# Fitting a minibinder to a PIN domain surface

The chemical problem at this site is that greasy and charged groups sit side by side. Leucines and valines offer surface to bury, but around them lie aspartates, glutamates, arginines and histidines. A binder has to cover the first group without stripping the second of water and giving nothing in return.

Our target is a PIN domain-containing protein from Xanthomonadales, possibly just one domain of it. Every structure and outcome we discuss is computed, and none is measured.

Here is the target: MTTMVIDTNVVVAGLLTHHEDSAVARVLDGMLDAAFAYEIPMDLLAEYREVLLRPDLRKLHRLSTEDIDVLLAALVEHAAVLSPARANPPDADHAHPWQWLATRDDLRLVTGDRRLLGARLAAHALGPEDFVAGAAGWSPAG

And here is our 64-residue starting binder: MLSEPKTIKELVRQIRKMLEDEYARMTADLRPGEYLELDDYMLLREPDGHIAVIPAEYKESYKN

Modelled complex:
């Protein structure tokens, strides 16, 4: 069973979109529906919160810190695993936020960052559009 | 917005609905691949037509 890790750019874009049928919106909705298994490392959860509370983003969504914490608690509640902070691989020359995925054959990253998909993480990551194309393994969308 | 107790799904739907018309208007002229850069984030028009909100630390990954 493959457990997903959802990159911050997908969560934020899925929340802040006028296109409710977009891939990023469907990924966020799927998390809230527990439609697929996902894991949230603690440092990624902290990143979700930090980004959503940035002043310019708060102007877009106009949520209070309480509202943000309610949303994040819902994501945590449906997560298959809330795991410790991601363990960095050895040597800073190879360090990037997702190098730890190479140690986890059970995980796949969903990200909108096309450079990660094409160069560093090709075997460990997929775009949100490709992920939702395989939604047959999810609960029925309805 | 005057709903009784809200589910999280209703909250998310309200957020998407409440995105300001100004935000939509600011991004209406962005073509696929084009972006509007702000201090804390970047708005990028993706090929499927949605706007991606890209946090500031990732902006350089999308500019090249």
């Amino acid at each position: 069973m493959t457990t997903m890790v959802i990159d911050t750019n997908v969560v934020v874009a899925g929340l802040l979109t006028h296109h409710e049928d977009s891939a990023v919106a469907r990924v966020l909705d799927g998390m809230l529906d527990a439609a697929f298994a996902y894991e949230i490392p603690m440092d990624l959860l902290a990143e979700y919160r930090e980004v959503l509370l940035r002043p310019d983003l708060r102007k877009l969504h106009r949520l209070s810190t309480e509202d943000i914490d309610v949303l994040l608690a819902a994501l945590v509640e449906h997560a298959a695993v809330l795991s410790p902070a991601r363990a960095n691989p050895p040597d800073a020359d190879h360090a990037h936020p997702w190098q730890w995925l190479a140690t986890r054959d059970d995980l796949r990253l969903v990200t909108g960052d096309r450079r990660l998909l094409g160069a560093r993480l090709a075997a460990h990551a997929l775009g949100p559009e490709d992920f939702v194309a395989g939604a047959a393994g999810w609960s029925p969308a309805g | 917005m005057l709903s009784e107790p809200k589910t999280i799904k209703e909250l998310v739907r309200q957020i998407r609905k409440m995105l300001e018309d100004e935000y939509a208007r600011m991004t209406a002229d962005l073509r696929p691949g084009e972006y509007l850069e702000l201090d804390d984030y970047m708005l990028l028009r993706e090929p499927d037509g949605h706007i991606a909100v890209i946090p500031a630390e990732y902006k350089e990954s999308y500019k090249n």

Its first helix lies against the target, and its strands, loops and second helix extend the interface. We compare each candidate with the baseline, meaning the best design so far. Mutations always refer to the binder.

## R16K and I51M

We begin with R16K and I51M against the starting design, and the predicted advantage in binding goes to the baseline. Binder R16, on the first helix, forms a salt bridge with target D29 and hydrogen bonds to the backbone of target G14 and A25. Binder I51, on the third strand, has no steady contact.

The candidate has no reliable pose. Lysine keeps the charge but lacks arginine's broad fan of hydrogen-bond donors, which may matter, though we cannot exclude the methionine.

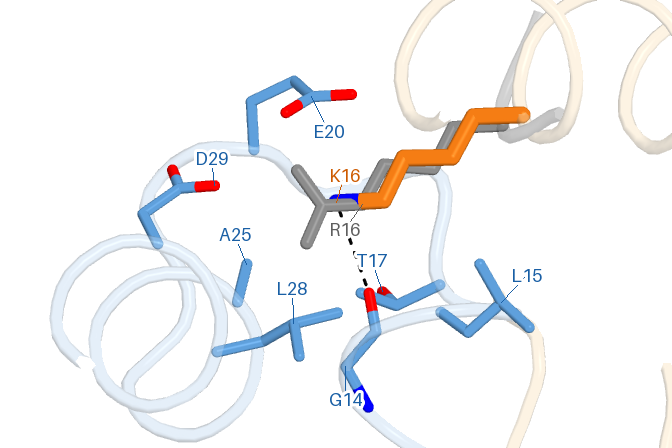
R16K near target G14, A25 and D29, with the old side chain gray, the new one orange and target residues blue. In every panel, a dashed line is a polar contact in that particular model; some don't hold up in repeat predictions, and the text doesn't count them.

## Y23K and G49E

Following Y23K and G49E, the binder is predicted to hold about as tightly as the baseline, which stays. On the first helix, lysine preserves the tyrosine's hydrogen bond to the backbone of target L16 but loses its packing on target H18 and L60. Position 49, which only grazed target H19, has no steady contact as glutamate. Packing shifts both ways elsewhere, perhaps compensating for the ring.

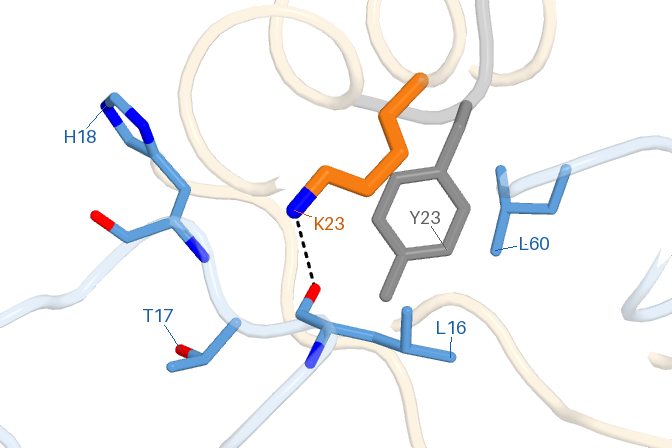
Y23K beside target L16, H18 and L60.

## T7R

Here's what T7R does: it raises predicted affinity, and becomes our baseline. Yet neither residue at this first-helix position makes a steady target contact, and binder V53 and Y62 lose some of theirs. The contacts do not explain this gain.

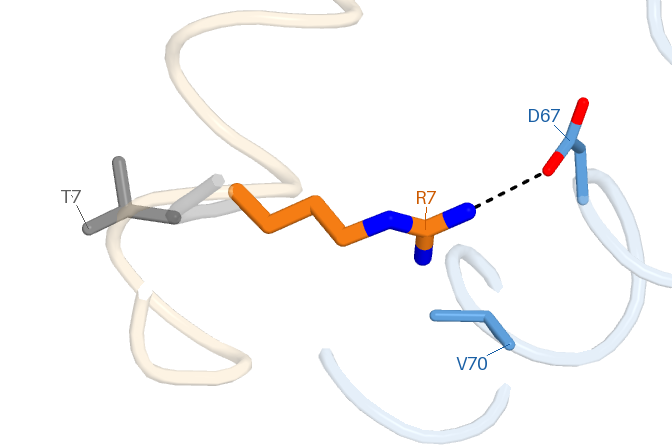
T7R with target D67 and V70.

## R13E and E57G

Given R13E and E57G, predicted binding drops sharply, so we keep neither. Binder R13, on the first helix, only brushes target E20. Binder E57, in a loop, bridges to target R54 while sitting near the like charge of target E50.

No convincing pose remains. Glycine removes the bridge and may loosen the loop, while the new glutamate could repel target E20. Either might be responsible.

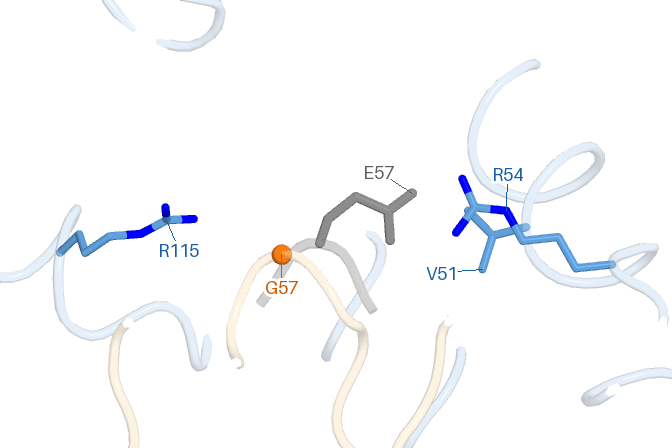
E57G near target V51, R54 and R115, with the candidate laid onto the earlier design's pose.

## Y58K

Put Y58K against the baseline, and the baseline has the advantage in predicted binding. In the current model, this loop tyrosine hydrogen bonds to target D7 and packs on target N9 and D113. Lysine makes a salt bridge with D7 but gives up that packing. Apparently an ion pair does not repay the loss of the ring, and the tyrosine stays.

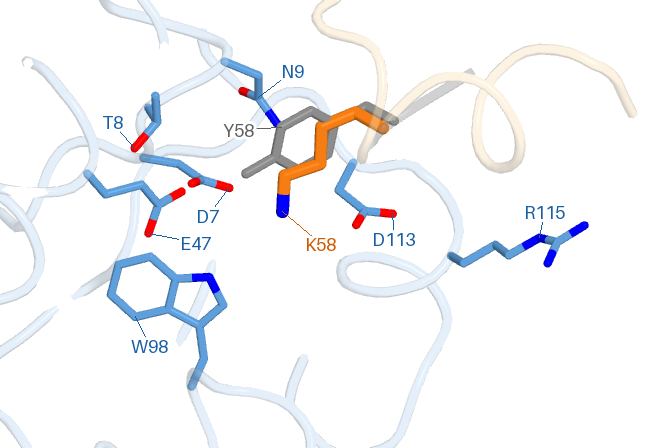
Y58K among target D7, N9 and D113.

## L11A and I51V

With L11A and I51V, we expect about the same binding, and the baseline stands. Alanine on the first helix loses the leucine's contact with target L63. Valine still packs on target H18, though the strand's backbone hydrogen bond to target H19 disappears. These contacts seem dispensable here.

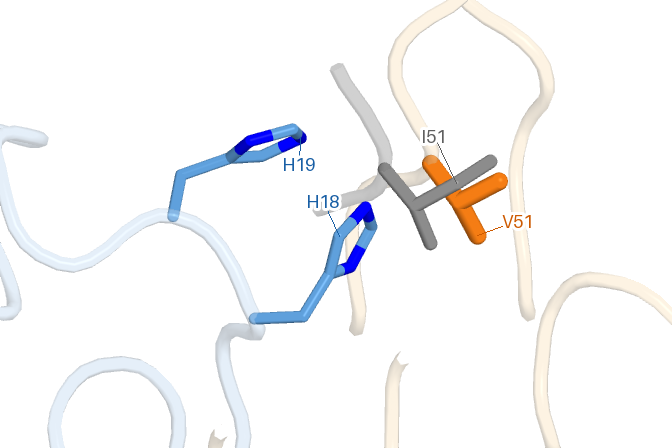
I51V beside target H18 and H19.

## E4Y and E57S

What do E4Y and E57S do? They greatly lower predicted affinity, and we leave them behind. Binder E4, early in the first helix, hardly reaches target V70, whereas binder E57 holds the salt bridge with target R54.

The candidate cannot be placed with confidence. Two short, neutral replacements at 57 now accompany large losses, which casts suspicion on that position, but each comes with another mutation.

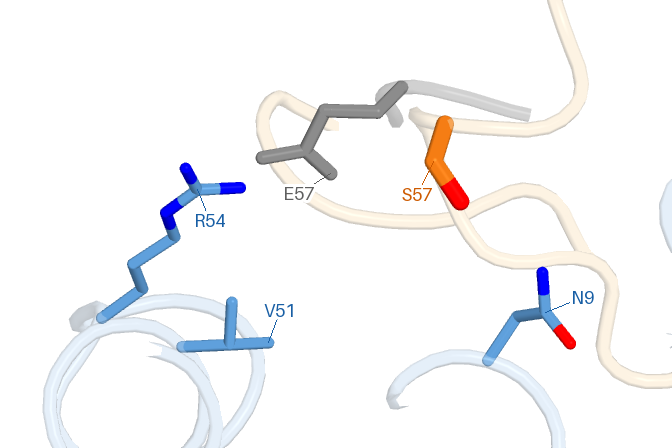
E57S near target N9, V51 and R54.

## P55L and E57R

Predicted binding, given P55L and E57R, stays roughly level, so the baseline is unchanged. On the third strand, leucine keeps the proline's packing on target N9 and V12 and adds target T8 and V51. Arginine at 57 trades the bridge with target R54 for bridges with target D7 and E47.

So the R54 bridge is not indispensable. Perhaps a long side chain of either charge can find a partner here, or perhaps the leucine offsets a cost.

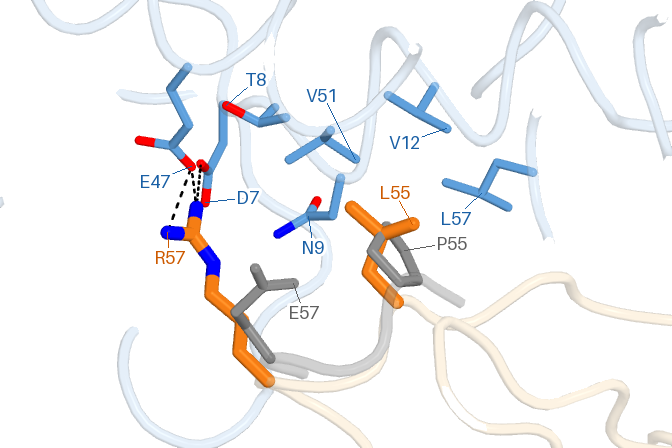
P55L and E57R with target D7, T8, N9, V12, E47 and V51.

## Y41S

Y41S versus the baseline: a large predicted advantage to the baseline, which we keep. Binder Y41, on the second strand, rests on target D56, L57 and L60. With serine, no dependable pose emerges. This mutation comes alone, so the tyrosine clearly matters to the prediction, probably because serine is too small and polar to cover those leucines.

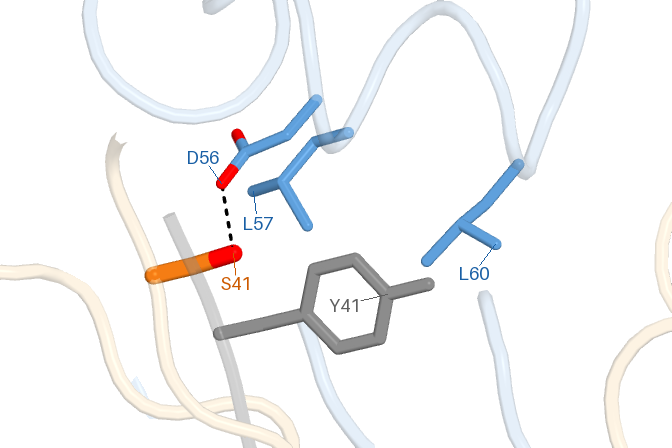
Y41S facing target D56, L57 and L60.

## I8R and L19F

Following I8R and L19F, the binder is expected to bind less tightly, and we drop both. On the first helix, binder I8 packs on target L32, V70 and A74, and binder L19 on target L16 and L60. The candidate's pose is uncertain. Arginine brings charge to a greasy patch, and phenylalanine may crowd a space that suits leucine, but we cannot separate the two.

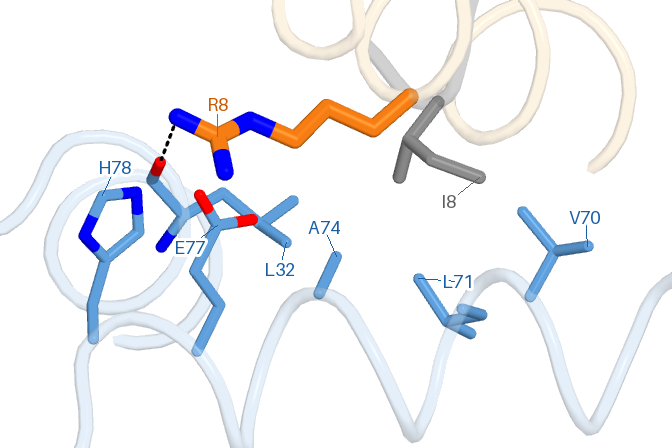
I8R near target L32, V70, L71 and A74.

## R16I and Y23E

Here's the effect of R16I and Y23E: predicted affinity falls steeply, and neither is kept. Binder R16 engages the backbone of target G14 and the charge of target D29, while binder Y23 hydrogen bonds to the backbone of target L16. Neither isoleucine nor charged glutamate has a side-chain donor to take over, which may be why no trustworthy pose appears.

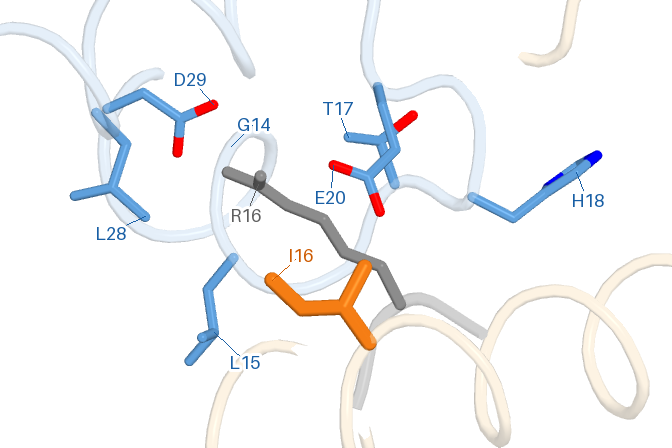
R16I near target G14, T17, E20 and D29, with the candidate laid onto the earlier design's pose.

## I8A and I15Y

Given I8A and I15Y, predicted binding drops, and the baseline holds. Binder I8 covers the patch around target L32, and binder I15, two helical turns along, touches target L63. We get no reliable pose. Alanine may leave a gap, tyrosine may be too bulky, or both.

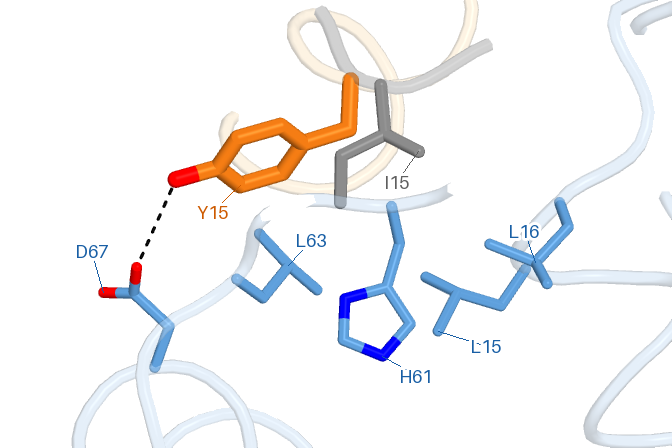
I15Y near target L15, H61 and L63.

## M18R and P47E

Compare M18R and P47E with the baseline: the predicted advantage goes to the candidate, and we carry both forward. Binder M18, on the first helix, packs on target H61. Arginine instead hydrogen bonds to the backbone of target L60 and H61, and packs on target R62 despite their like charges.

Loop position 47 has no steady contact before or after. The new hydrogen bonds are thus a plausible explanation, although the glutamate could contribute indirectly.

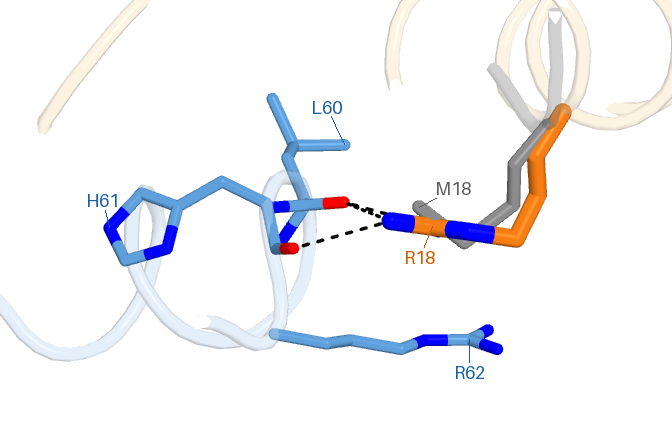
M18R beside target L60, H61 and R62.

## R16L and Y62F

After R16L and Y62F, we expect much weaker binding, so both are set aside. Leucine cannot reproduce binder R16's bonds to target G14 and D29. Binder Y62, on the second helix, packs on target R114, and phenylalanine removes only its hydroxyl. With no credible pose to inspect, the arginine's loss is our likelier suspect.

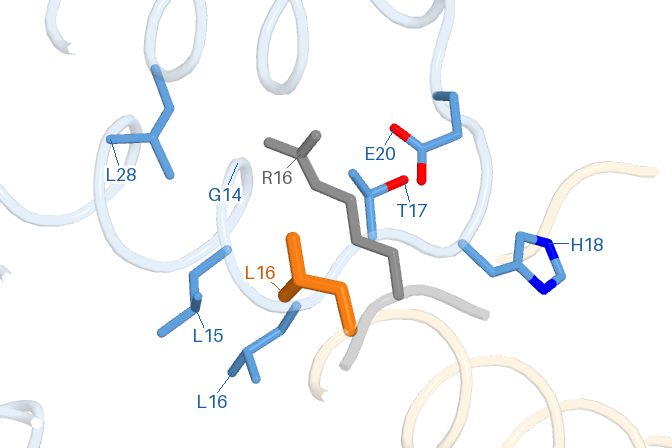
R16L near target G14, T17 and E20, with the candidate laid onto the earlier design's pose.

## R16E and Y62F

And what do R16E and Y62F do? They lower predicted affinity greatly, leaving the baseline in place. Glutamate puts a negative charge where binder R16 meets target D29 and E20, and again the pose is unresolved. Every replacement of R16 so far accompanies a loss, suggesting that arginine itself is needed, though none comes alone.

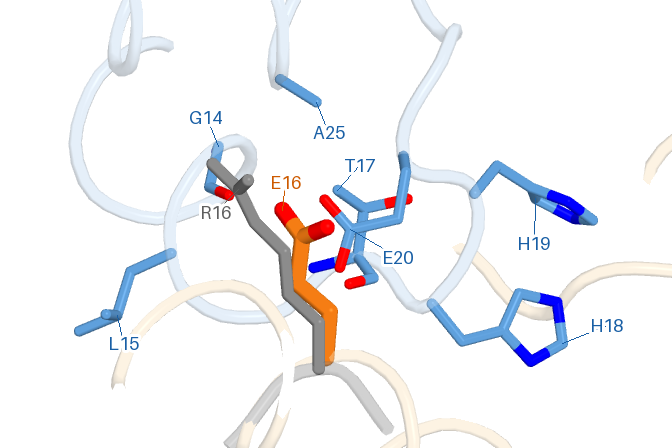
R16E near target G14, T17 and E20, with the candidate laid onto the earlier design's pose.

## E20K and P55L

Given E20K and P55L, predicted binding rises substantially, and this is our new baseline. On the first helix, lysine packs on target H18 just as glutamate does. Leucine at 55 again extends the proline's packing on target N9 and V12 to target T8 and V51. Binder I51 also gains a backbone hydrogen bond to target H18.

The wider packing looks helpful, but remember that P55L only ties when paired with E57R. The size of this gain belongs to the pair.

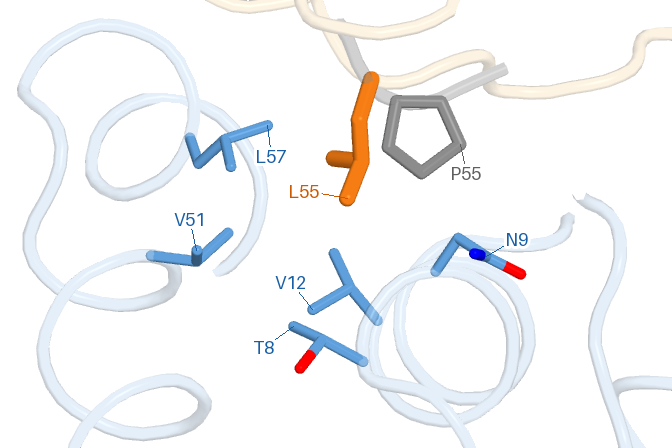
P55L against target T8, N9, V12 and V51.

## Q14E

Q14E versus the baseline is about a tie in predicted binding, and we keep the glutamine. Neither side chain at this first-helix position steadily touches the target, so the added charge presumably just meets water.

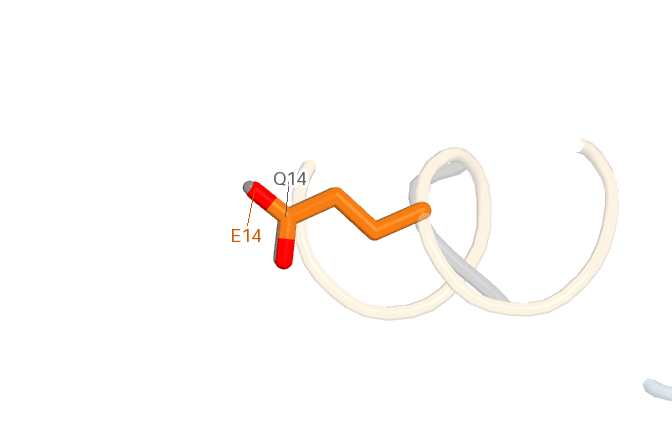
Q14E, with no target residue close enough to be drawn.

## E22I and V53F

Following E22I and V53F, the binder is predicted to bind more tightly, and we adopt both. Binder V53, on the third strand, packs only on target L16. Phenylalanine spreads across target V12, A13, L16, L57 and L60.

On the first helix, isoleucine at 22 gives up a salt bridge with target R62, and a few contacts elsewhere fade. Filling the hydrophobic hollow plausibly outweighs those losses, though neither mutation is tested alone.

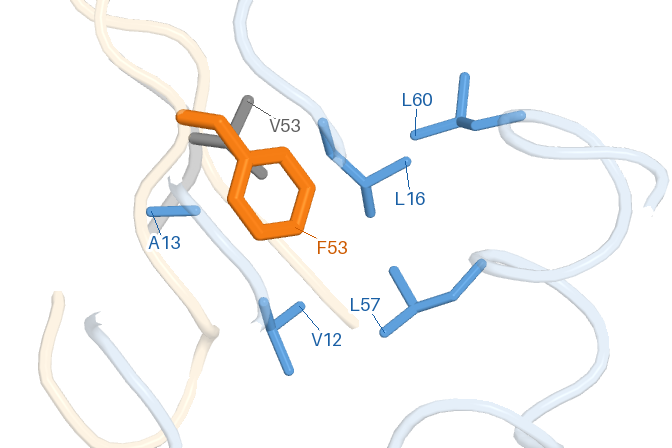
V53F among target V12, A13, L16, L57 and L60.

## The resulting design

Our best design carries T7R, M18R, E20K, E22I, P47E, V53F and P55L: MLSEPKRIKELVRQIRKRLKDIYARMTADLRPGEYLELDDYMLLREEDGHIAFILAEYKESYKN

Its predicted binding is far better than at the start, and its interface is modelled with confidence. In this model, binder R7 forms a salt bridge with target D67, a possible clue to its earlier benefit.

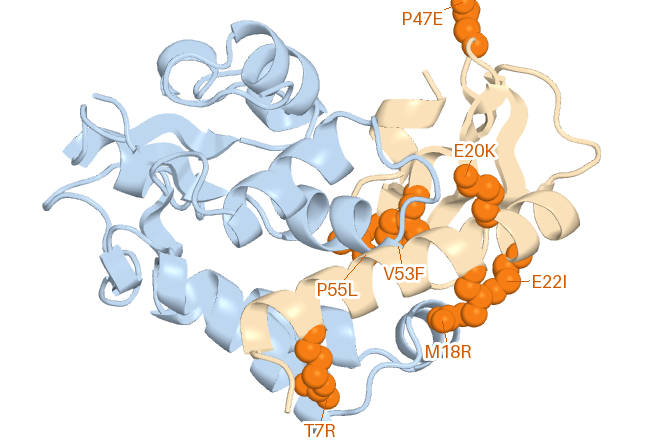
The whole final complex, with the target pale blue, the binder pale orange and side chains that differ from the start as orange spheres.

## What this target wants

The predictions favor a well-filled hydrophobic center. That means an aromatic ring at binder 53, leucine at 55, and tyrosine at 41 over target L57 and L60. Along the first helix, they favor keeping aliphatic side chains at 8, 15 and 19.

Around that center, they favor arginine at binder 16, reaching target D29 and the G14 backbone, and at 18, reaching the backbone of target L60 and H61. They also favor arginine at 7, tyrosine at 58, and a long, charged side chain at 57. Binder positions 11, 14, 49 and 51 look more forgiving.

The firmest warnings, from single mutations, are against shrinking binder Y41 to serine or trading Y58's ring for lysine. Paired mutations also argue against replacing binder R16, putting a charge or a small residue at 8, adding bulky rings at 15 or 19, and cutting 57 back to glycine or serine.